The surface covered by the binder spanned several helices and nearby loops of an HTH cro/C1-type domain-containing protein from Thermoplasmata, mixing hydrophobic and charged side chains. The binder was a nanobody, numbered here sequentially along its chain. All structures and binding effects were computed, not measured.

Target sequence: MTFKTPCEKIVWNLLPAIRRELAISLINKQKLSQKEVAEKLGISEAAVSRYINGKRGGLGILKNEKVKNQIDKSAKKIINGNEEIVIKETCQVCKLLQTNEILIDIA

Starting nanobody: QVQLVESGGGPVEAGGSLRLSCAASGRTLFIDLMAWFRQAPGKEREFLSVLLWPFGSTSIADSVKGRFTMSRDPAKITVYLQMNGLKPEDTAVYYCAAMRLDIPVDPDDPSAYADWGQGTQVTVSS

Predicted complex (target, then binder):
Amino acid sequence: MTFKTPCEKIVWNLLPAIRRELAISLINKQKLSQKEVAEKLGISEAAVSRYINGKRGGLGILKNEKVKNQIDKSAKKIINGNEEIVIKETCQVCKLLQTNEILIDIA
Amino acid sequence: QVQLVESGGGPVEAGGSLRLSCAASGRTLFIDLMAWFRQAPGKEREFLSVLLWPFGSTSIADSVKGRFTMSRDPAKITVYLQMNGLKPEDTAVYYCAAMRLDIPVDPDDPSAYADWGQGTQVTVSS
């Protein structure tokens, strides 16, 4: 792996984990189809299917209640939002993880 | 989809410098990584450098470390490859690539990138 800083490892590991949890929330709580989730989040349908059916979970980011609540809140906003809302909400989850030092644990 | 257009290639004498540009358009808000690769005749594509778009941090292949640097202009959605101390063995087609990181992957694997430019030729004469 060519990236070694905590920030680089965060992008490498954390973005897929955040997208996984947003996808699960969109399907389970907002009742979107896998195809709709893929389009909304700008990821492949294969990735969505892998998230929903996968045995490898995220990086444990839902153990923190603030993060869990933010994921569900952000998923709700994404339903009626454009691509800028998706970026904004993903960044908000990422910032929350940073301020709660969760990122240190996954690095 | 993201469209990528490279520019800035051309002939250059050994020891010279070039700066390549790669402008992105389309669904650019969904870019996570942008990378430079090159391919010399009869060889496989070689990873040179990658930029993590949300933070702007870069990593560069050991083979060109100290001579090549990668940077970006976020206002233009453009990445650059500054190439100094060019050698005849740097002669290749240089490609820009982009991906959205949905599964952890190796950034130096060309198969990880969904979007590619058409390439720009760099020819270094001795």
């Amino acid at each position: 792996m060519t990236f070694k800083t905590p920030c680089e490892k965060i992008v490498w590991n954390l973005l897929p984990a955040i997208r996984r949890e947003l996808a699960i929330s969109l399907i389970n709580k907002q009742k979107l189809s896998q195809k709709e989730v893929a389009e909304k989040l700008g990821i492949s349908e294969a990735a969505v299917s892998r998230y929903i059916n996968g045995k490898r979970g995220g990086l444990g980011i839902l153990k923190n209640e603030k993060v869990k609540n933010q994921i569900d809140k952000s998923a709700k906003k994404i339903i009626n939002g454009n691509e800028e809302i998706v970026i904004k909400e993903t960044c908000q989850v990422c910032k929350l993880l940073q301020t709660n030092e969760i990122l240190i644990d996954i690095a | 989809q993201v469209q990528l257009v490279e520019s800035g290639g051309g002939p250059v004498e050994a020891g010279g410098s070039l700066r390549l540009s790669c402008a992105a358009s389309g669904r650019t808000l969904f870019i996570d990584l942008m990378a430079w690769f090159r391919q010399a005749p009869g060889k496989e594509r070689e990873f040179l450098s990658v930029l993590l778009w949300p933070f702007g941090s870069t990593s560069i292949a050991d083979s060109v470390k100290g001579r090549f640097t990668m940077s970006r202009d976020p206002a233009k959605i453009t990445v650059y490859l500054q190439m100094n101390g060019l050698k005849p063995e740097d002669t290749a087609v240089y490609y820009c690539a982009a991906m959205r990181l949905d599964i952890p992957v190796d950034p130096d694997d060309p198969s990880a990138y969904a979007d590619w430019g058409q390439g720009t030729q760099v020819t270094v004469s001795s």

Each variant was compared with the reference, the best design up to that point.

For P54L, in CDR2, the prediction was that binding held steady. Pro54 had no stable contact, and leucine only grazed the target's Val11. Although the binder's Phe55 gained packing against the target's Glu8, the starting design remained the reference.

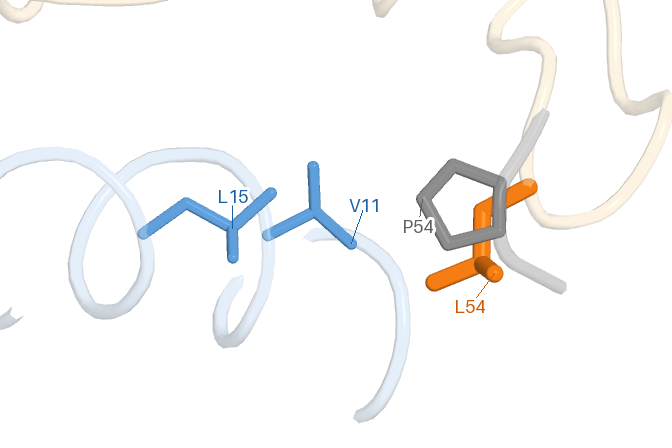
P54L is shown with target Val11 and Leu15, the old side chain in gray, the new in orange and target residues in blue. Here and below, any dashes link polar atoms that lie close in one sampled model; the text follows the consensus of the predictions, so the two can differ.

With L29M in CDR1 and S57A in CDR2, the binder ended up with weaker predicted binding. Leu29 had rested against the target's Glu83 and Glu84, while Ser57 brushed its Glu8. The variant could not be placed reliably, leaving the cause unclear, and both substitutions were dropped.

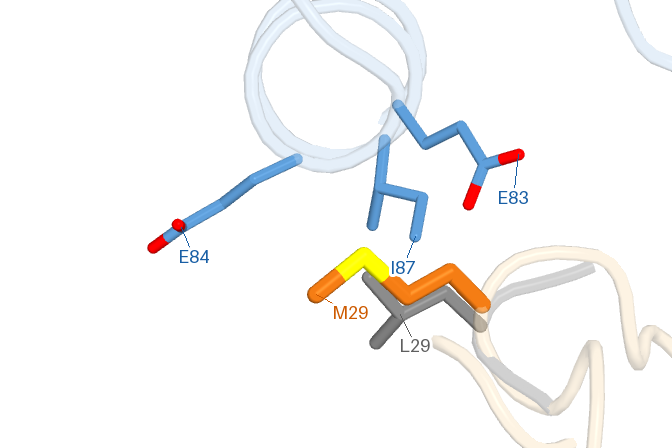
L29M is shown with target Glu83, Glu84 and Ile87.

The CDR3 pair L101I and D102E brought a predicted affinity gain. Ile101 kept leucine's contact with the target's Pro16 and backbone hydrogen bond to Arg19, but lost Trp12. Glu102 preserved aspartate's contacts with the target's Ile43, Ala47 and Tyr51, adding hydrogen bonds to the side chain and backbone of Ser44. Glutamate's extra reach plausibly helped, though this variant could not separate the substitutions. Both entered the reference.

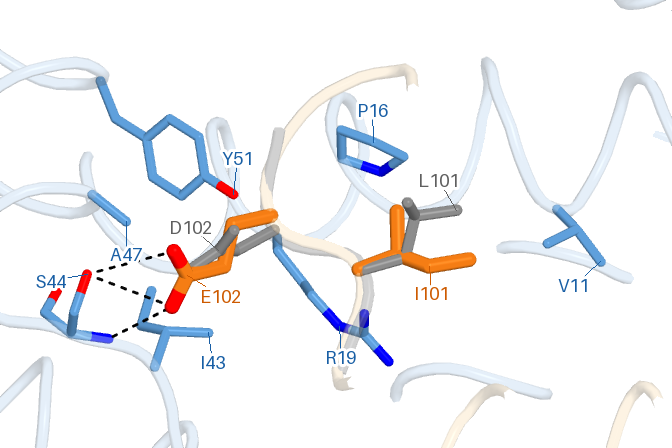
L101I and D102E are shown with target Pro16, Arg19, Ile43, Ser44, Ala47 and Tyr51.

The predicted call on R100K with E102D, both in CDR3, was sharply reduced binding. Arg100 had donated hydrogen bonds to the backbone of the target's Leu41 and Gly42, beside the Ser44 contact of Glu102. Both replacements kept the charge but shortened the reach. No dependable pose emerged, and neither was retained.

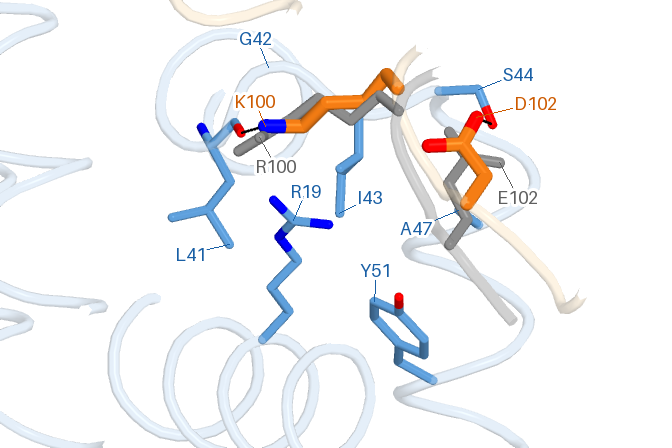
R100K and E102D are shown with target Arg19, Leu41, Gly42, Ser44 and Tyr51.

The CDR1 substitution L29F tightened the binder's modelled hold. In the reference, leucine touched the target's Glu83 and Ile87; phenylalanine also reached Leu41, Gly42 and Val86. The broad ring probably covered this largely hydrophobic patch more fully, even as the neighbouring Phe30 lost the target's Glu83. Phe29 was carried forward.

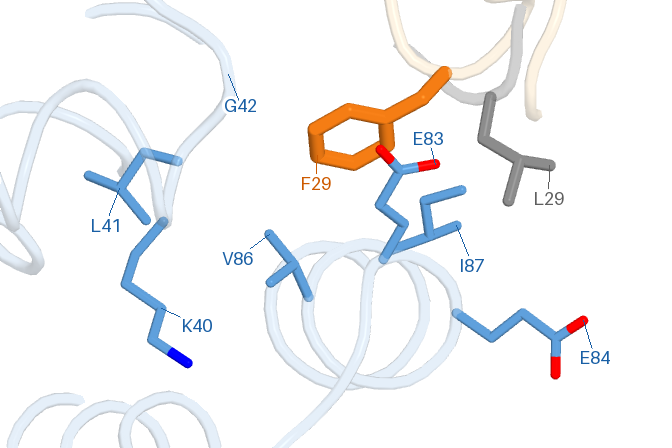
L29F is shown with target Leu41, Gly42, Glu83, Val86 and Ile87.

When E102D was introduced alone, predicted binding weakened greatly, and no reliable pose remained. Aspartate is one methylene shorter than glutamate and had not bonded to the target's Ser44 in the starting design, which suggested that length mattered as well as charge. This substitution might also have sufficed to explain the loss seen alongside R100K. Glu102 stayed.

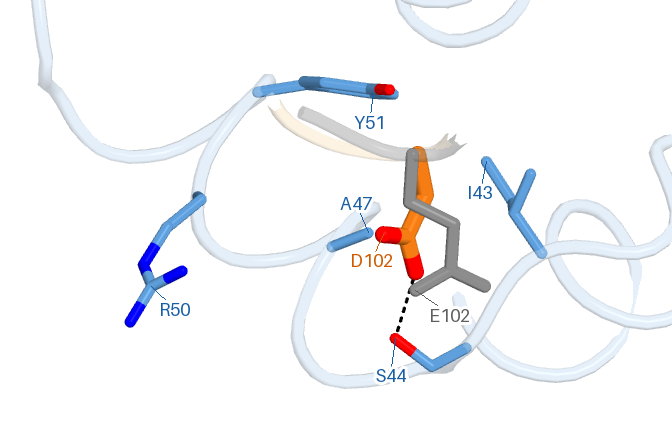
E102D is shown with target Ile43, Ser44, Ala47, Arg50 and Tyr51.

For F30D in CDR1 with P107L in CDR3, predicted binding deteriorated severely. Phe30 had lain against the target's Gly42, and Pro107 against its Phe3 and Trp12. Replacing an aromatic ring with a charge, or loosening the loop by removing proline, could each have been costly. Without a trustworthy pose the cause stayed open, and both were discarded.

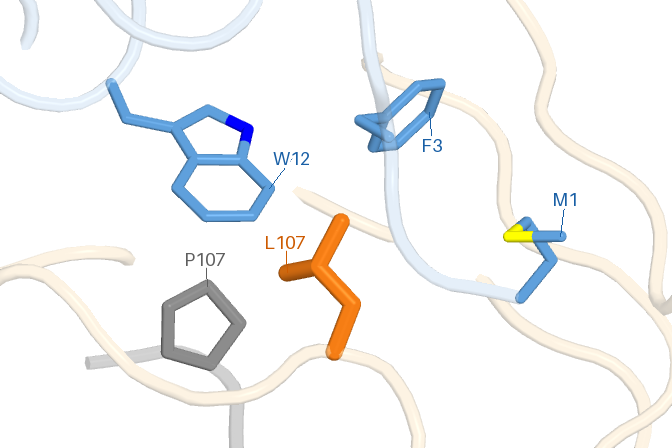
P107L is shown with target Met1, Phe3 and Trp12.

With S59G in CDR2 and I103K in CDR3, the binder was predicted to bind about as well as before. Ser59 had packed against the target's Phe3 and Ile103 against its Arg50. Glycine merely skimmed the target's N-terminus, and lysine its Trp12 and Pro16. The old contacts seemed dispensable, but the reference was unchanged.

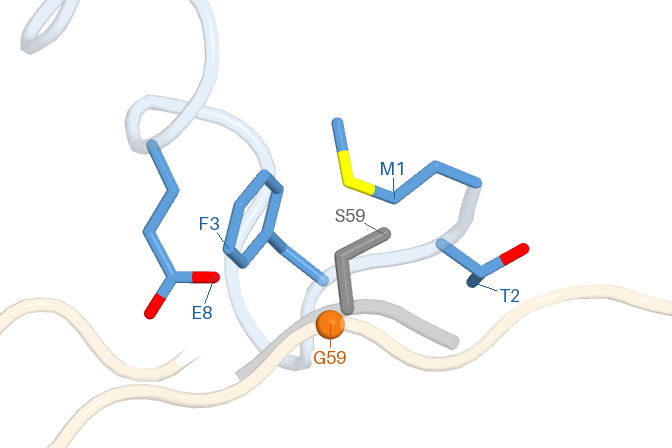
S59G is shown with target Met1, Thr2, Phe3 and Glu8.

The CDR1 substitution D32Q signalled a large predicted affinity loss. Asp32 had touched the target's Leu15 and formed a salt bridge with its Arg19. Glutamine can hydrogen-bond but lacks the negative charge, a likely reason for the loss, although its pose was too uncertain to inspect. Asp32 was kept.

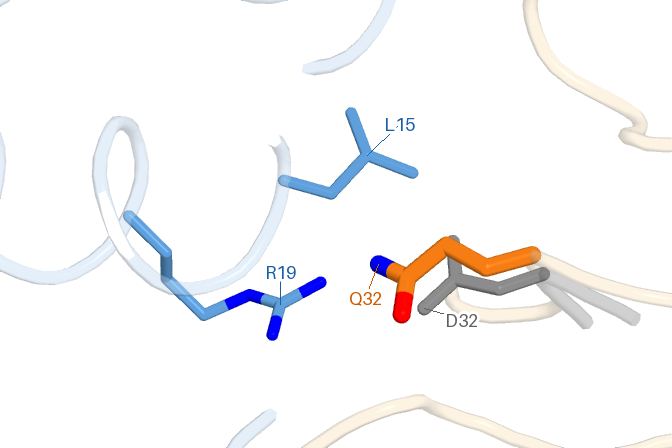
D32Q is shown with target Leu15 and Arg19.

The computed verdict on D32I with I103M was much reduced binding, again without a credible pose. Isoleucine could not pair with the target's Arg19, while methionine replaced the side chain resting on its Arg50. The result fitted a need for charge at position 32, but methionine's share was unknown. Neither was adopted.

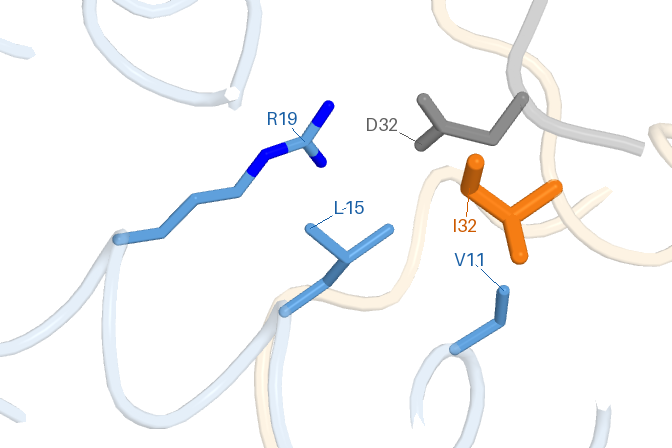
D32I is shown with target Val11, Leu15 and Arg19.

Together, P54N in CDR2 and I103E in CDR3 made the predicted hold tighter. Asn54 packed against the target's Ile87, where proline had made no lasting contact. Ile103 had only leaned on the target's Arg50, whereas glutamate formed salt bridges with Arg50 and Arg56. Charge complementarity was a plausible explanation, though neither substitution was tested alone. Both joined the reference.

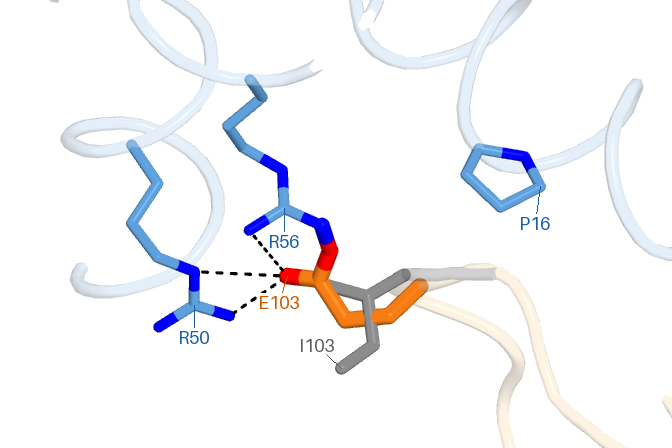
I103E is shown with target Pro16, Arg50 and Arg56.

When S57D was introduced into CDR2, predicted binding stayed about the same. Neither serine nor aspartate engaged the target steadily, so the added charge apparently had no partner. Ser57 remained.

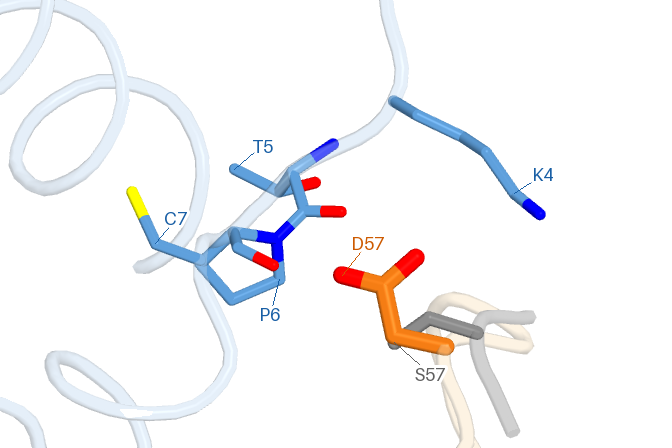
S57D is shown with target Lys4, Thr5, Pro6 and Cys7.

For V105Y, in CDR3, predicted binding deteriorated. Tyrosine, like valine, made only glancing contact with the target's Trp12, while the binder's Asn54 lost its packing on the target's Ile87. The local contacts did not explain the decline, and Val105 was retained.

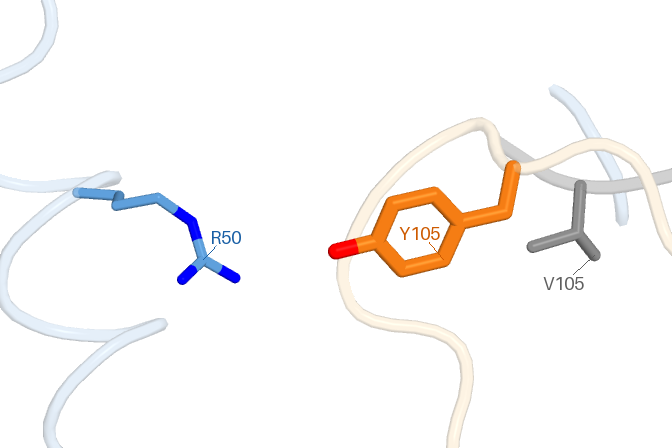
V105Y is shown with target Arg50.

With V50L in CDR2, the binder ended up binding worse in the model. Leucine kept valine's contact with the target's Phe3 and added Trp12. The extra contact did not account for the loss, although the larger side chain may have crowded the site. Val50 stayed.

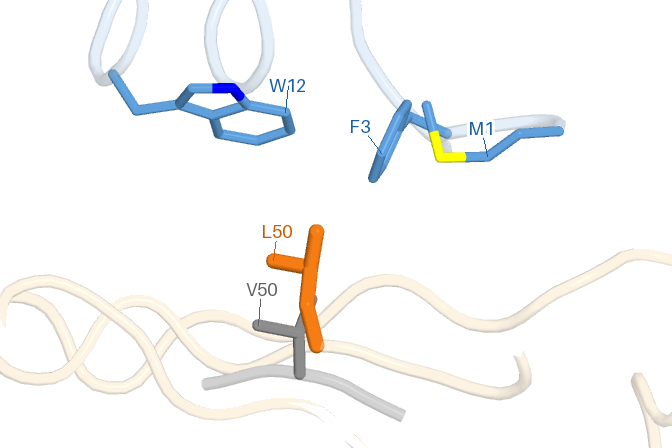
V50L is shown with target Met1, Phe3 and Trp12.

The CDR3 substitution R100S carried a predicted affinity loss. Arginine had packed against the target's Arg19, despite their like charges, and hydrogen-bonded to the backbone of Leu41 and Gly42. Serine scarcely reached this region, and the pose shifted. Those interactions apparently outweighed any repulsion, and Arg100 was kept.

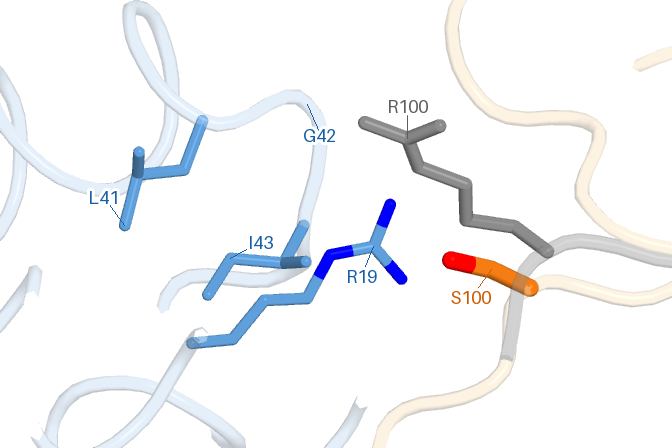
R100S is shown with target Arg19, Leu41, Gly42 and Ile43.

The predicted call on A114S, in CDR3, was no real change in binding. Neither residue made steady contact with the target, leaving the new hydroxyl little to offer. The reference stood.

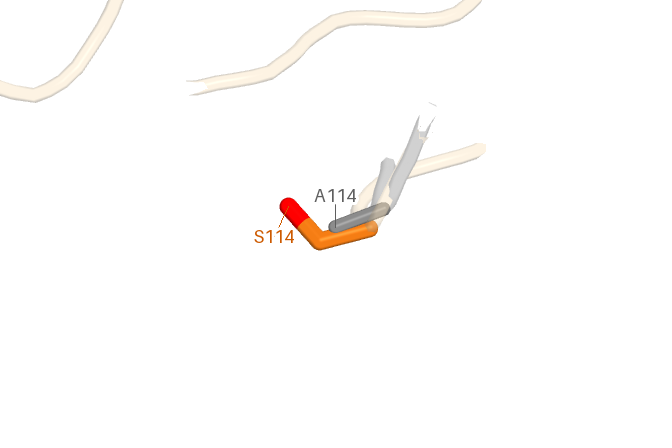
A114S is shown, with no target residue close enough to be drawn.

The CDR3 substitution P104N loosened the modelled hold. Proline had packed against the target's Pro16; asparagine instead hydrogen-bonded to Trp12 and Asn13. Other contacts rearranged, with the binder's Arg27 gaining the target's Glu39 but Asn54 and Phe55 losing Ile87 and Cys91, respectively. The new bonds perhaps failed to repay the lost packing and loop rigidity, and Pro104 remained.

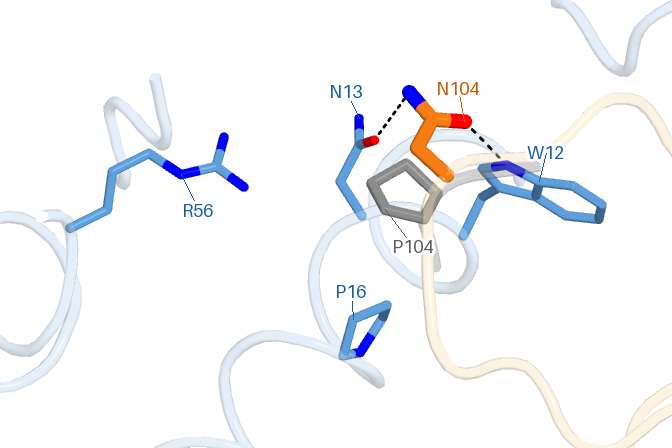
P104N is shown with target Trp12, Asn13, Pro16 and Arg56.

When L52G was introduced into CDR2, predicted binding stayed about the same. Leucine had only brushed the target's Val11 and Trp12, so little contact was sacrificed. Glycine still grazed Trp12, and the binder's Ser59 gained packing there. The substitution was not adopted.

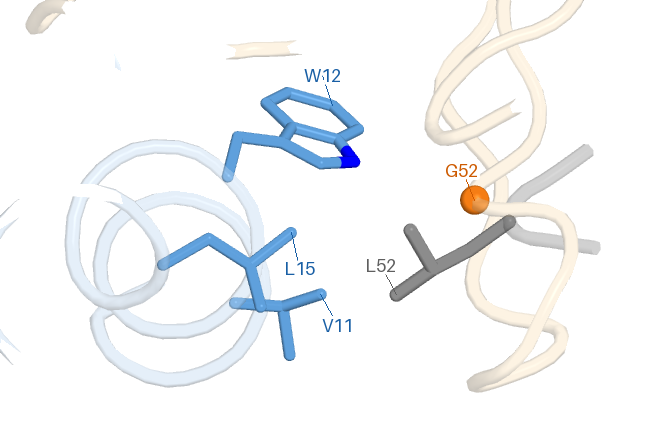
L52G is shown with target Val11, Trp12 and Leu15.

The best design carried L29F, P54N, L101I, D102E and I103E. Its predicted binding was far better than that of the starting nanobody, with moderate confidence in the modelled interface.

Final nanobody: QVQLVESGGGPVEAGGSLRLSCAASGRTFFIDLMAWFRQAPGKEREFLSVLLWNFGSTSIADSVKGRFTMSRDPAKITVYLQMNGLKPEDTAVYYCAAMRIEEPVDPDDPSAYADWGQGTQVTVSS

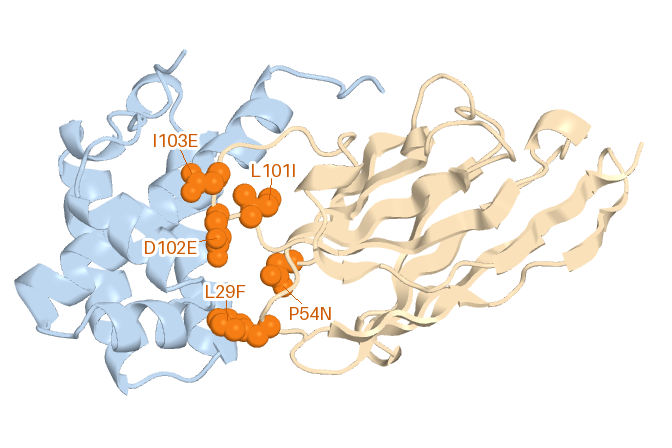
The final complex is shown with the target in pale blue, the binder in pale orange and the side chains that differ from the start as orange spheres.

The predictions favored a binder anchored through CDR1 and CDR3. In CDR1, they favored an aromatic ring at position 29 over the target's Leu41, Val86 and Ile87, and aspartate at 32 opposite its Arg19. In CDR3, they favored arginine at 100 for the target's Leu41 and Gly42 backbone, glutamate at 102 to reach its Ser44, and proline at 104 against its Pro16. Ile101, Glu103 between the target's arginines, and Asn54 in CDR2 belonged to improved variants but were supported only in combination.

The models argued against neutralizing position 32, shortening 100 or 102, exchanging Pro104 for asparagine, and adding bulk at 50 or 105. The substitutions tried alone at 52, 57 and 114 made little predicted difference. This surface appeared to reward side chains of the right reach and charge, while additional contacts did not by themselves ensure better predicted binding.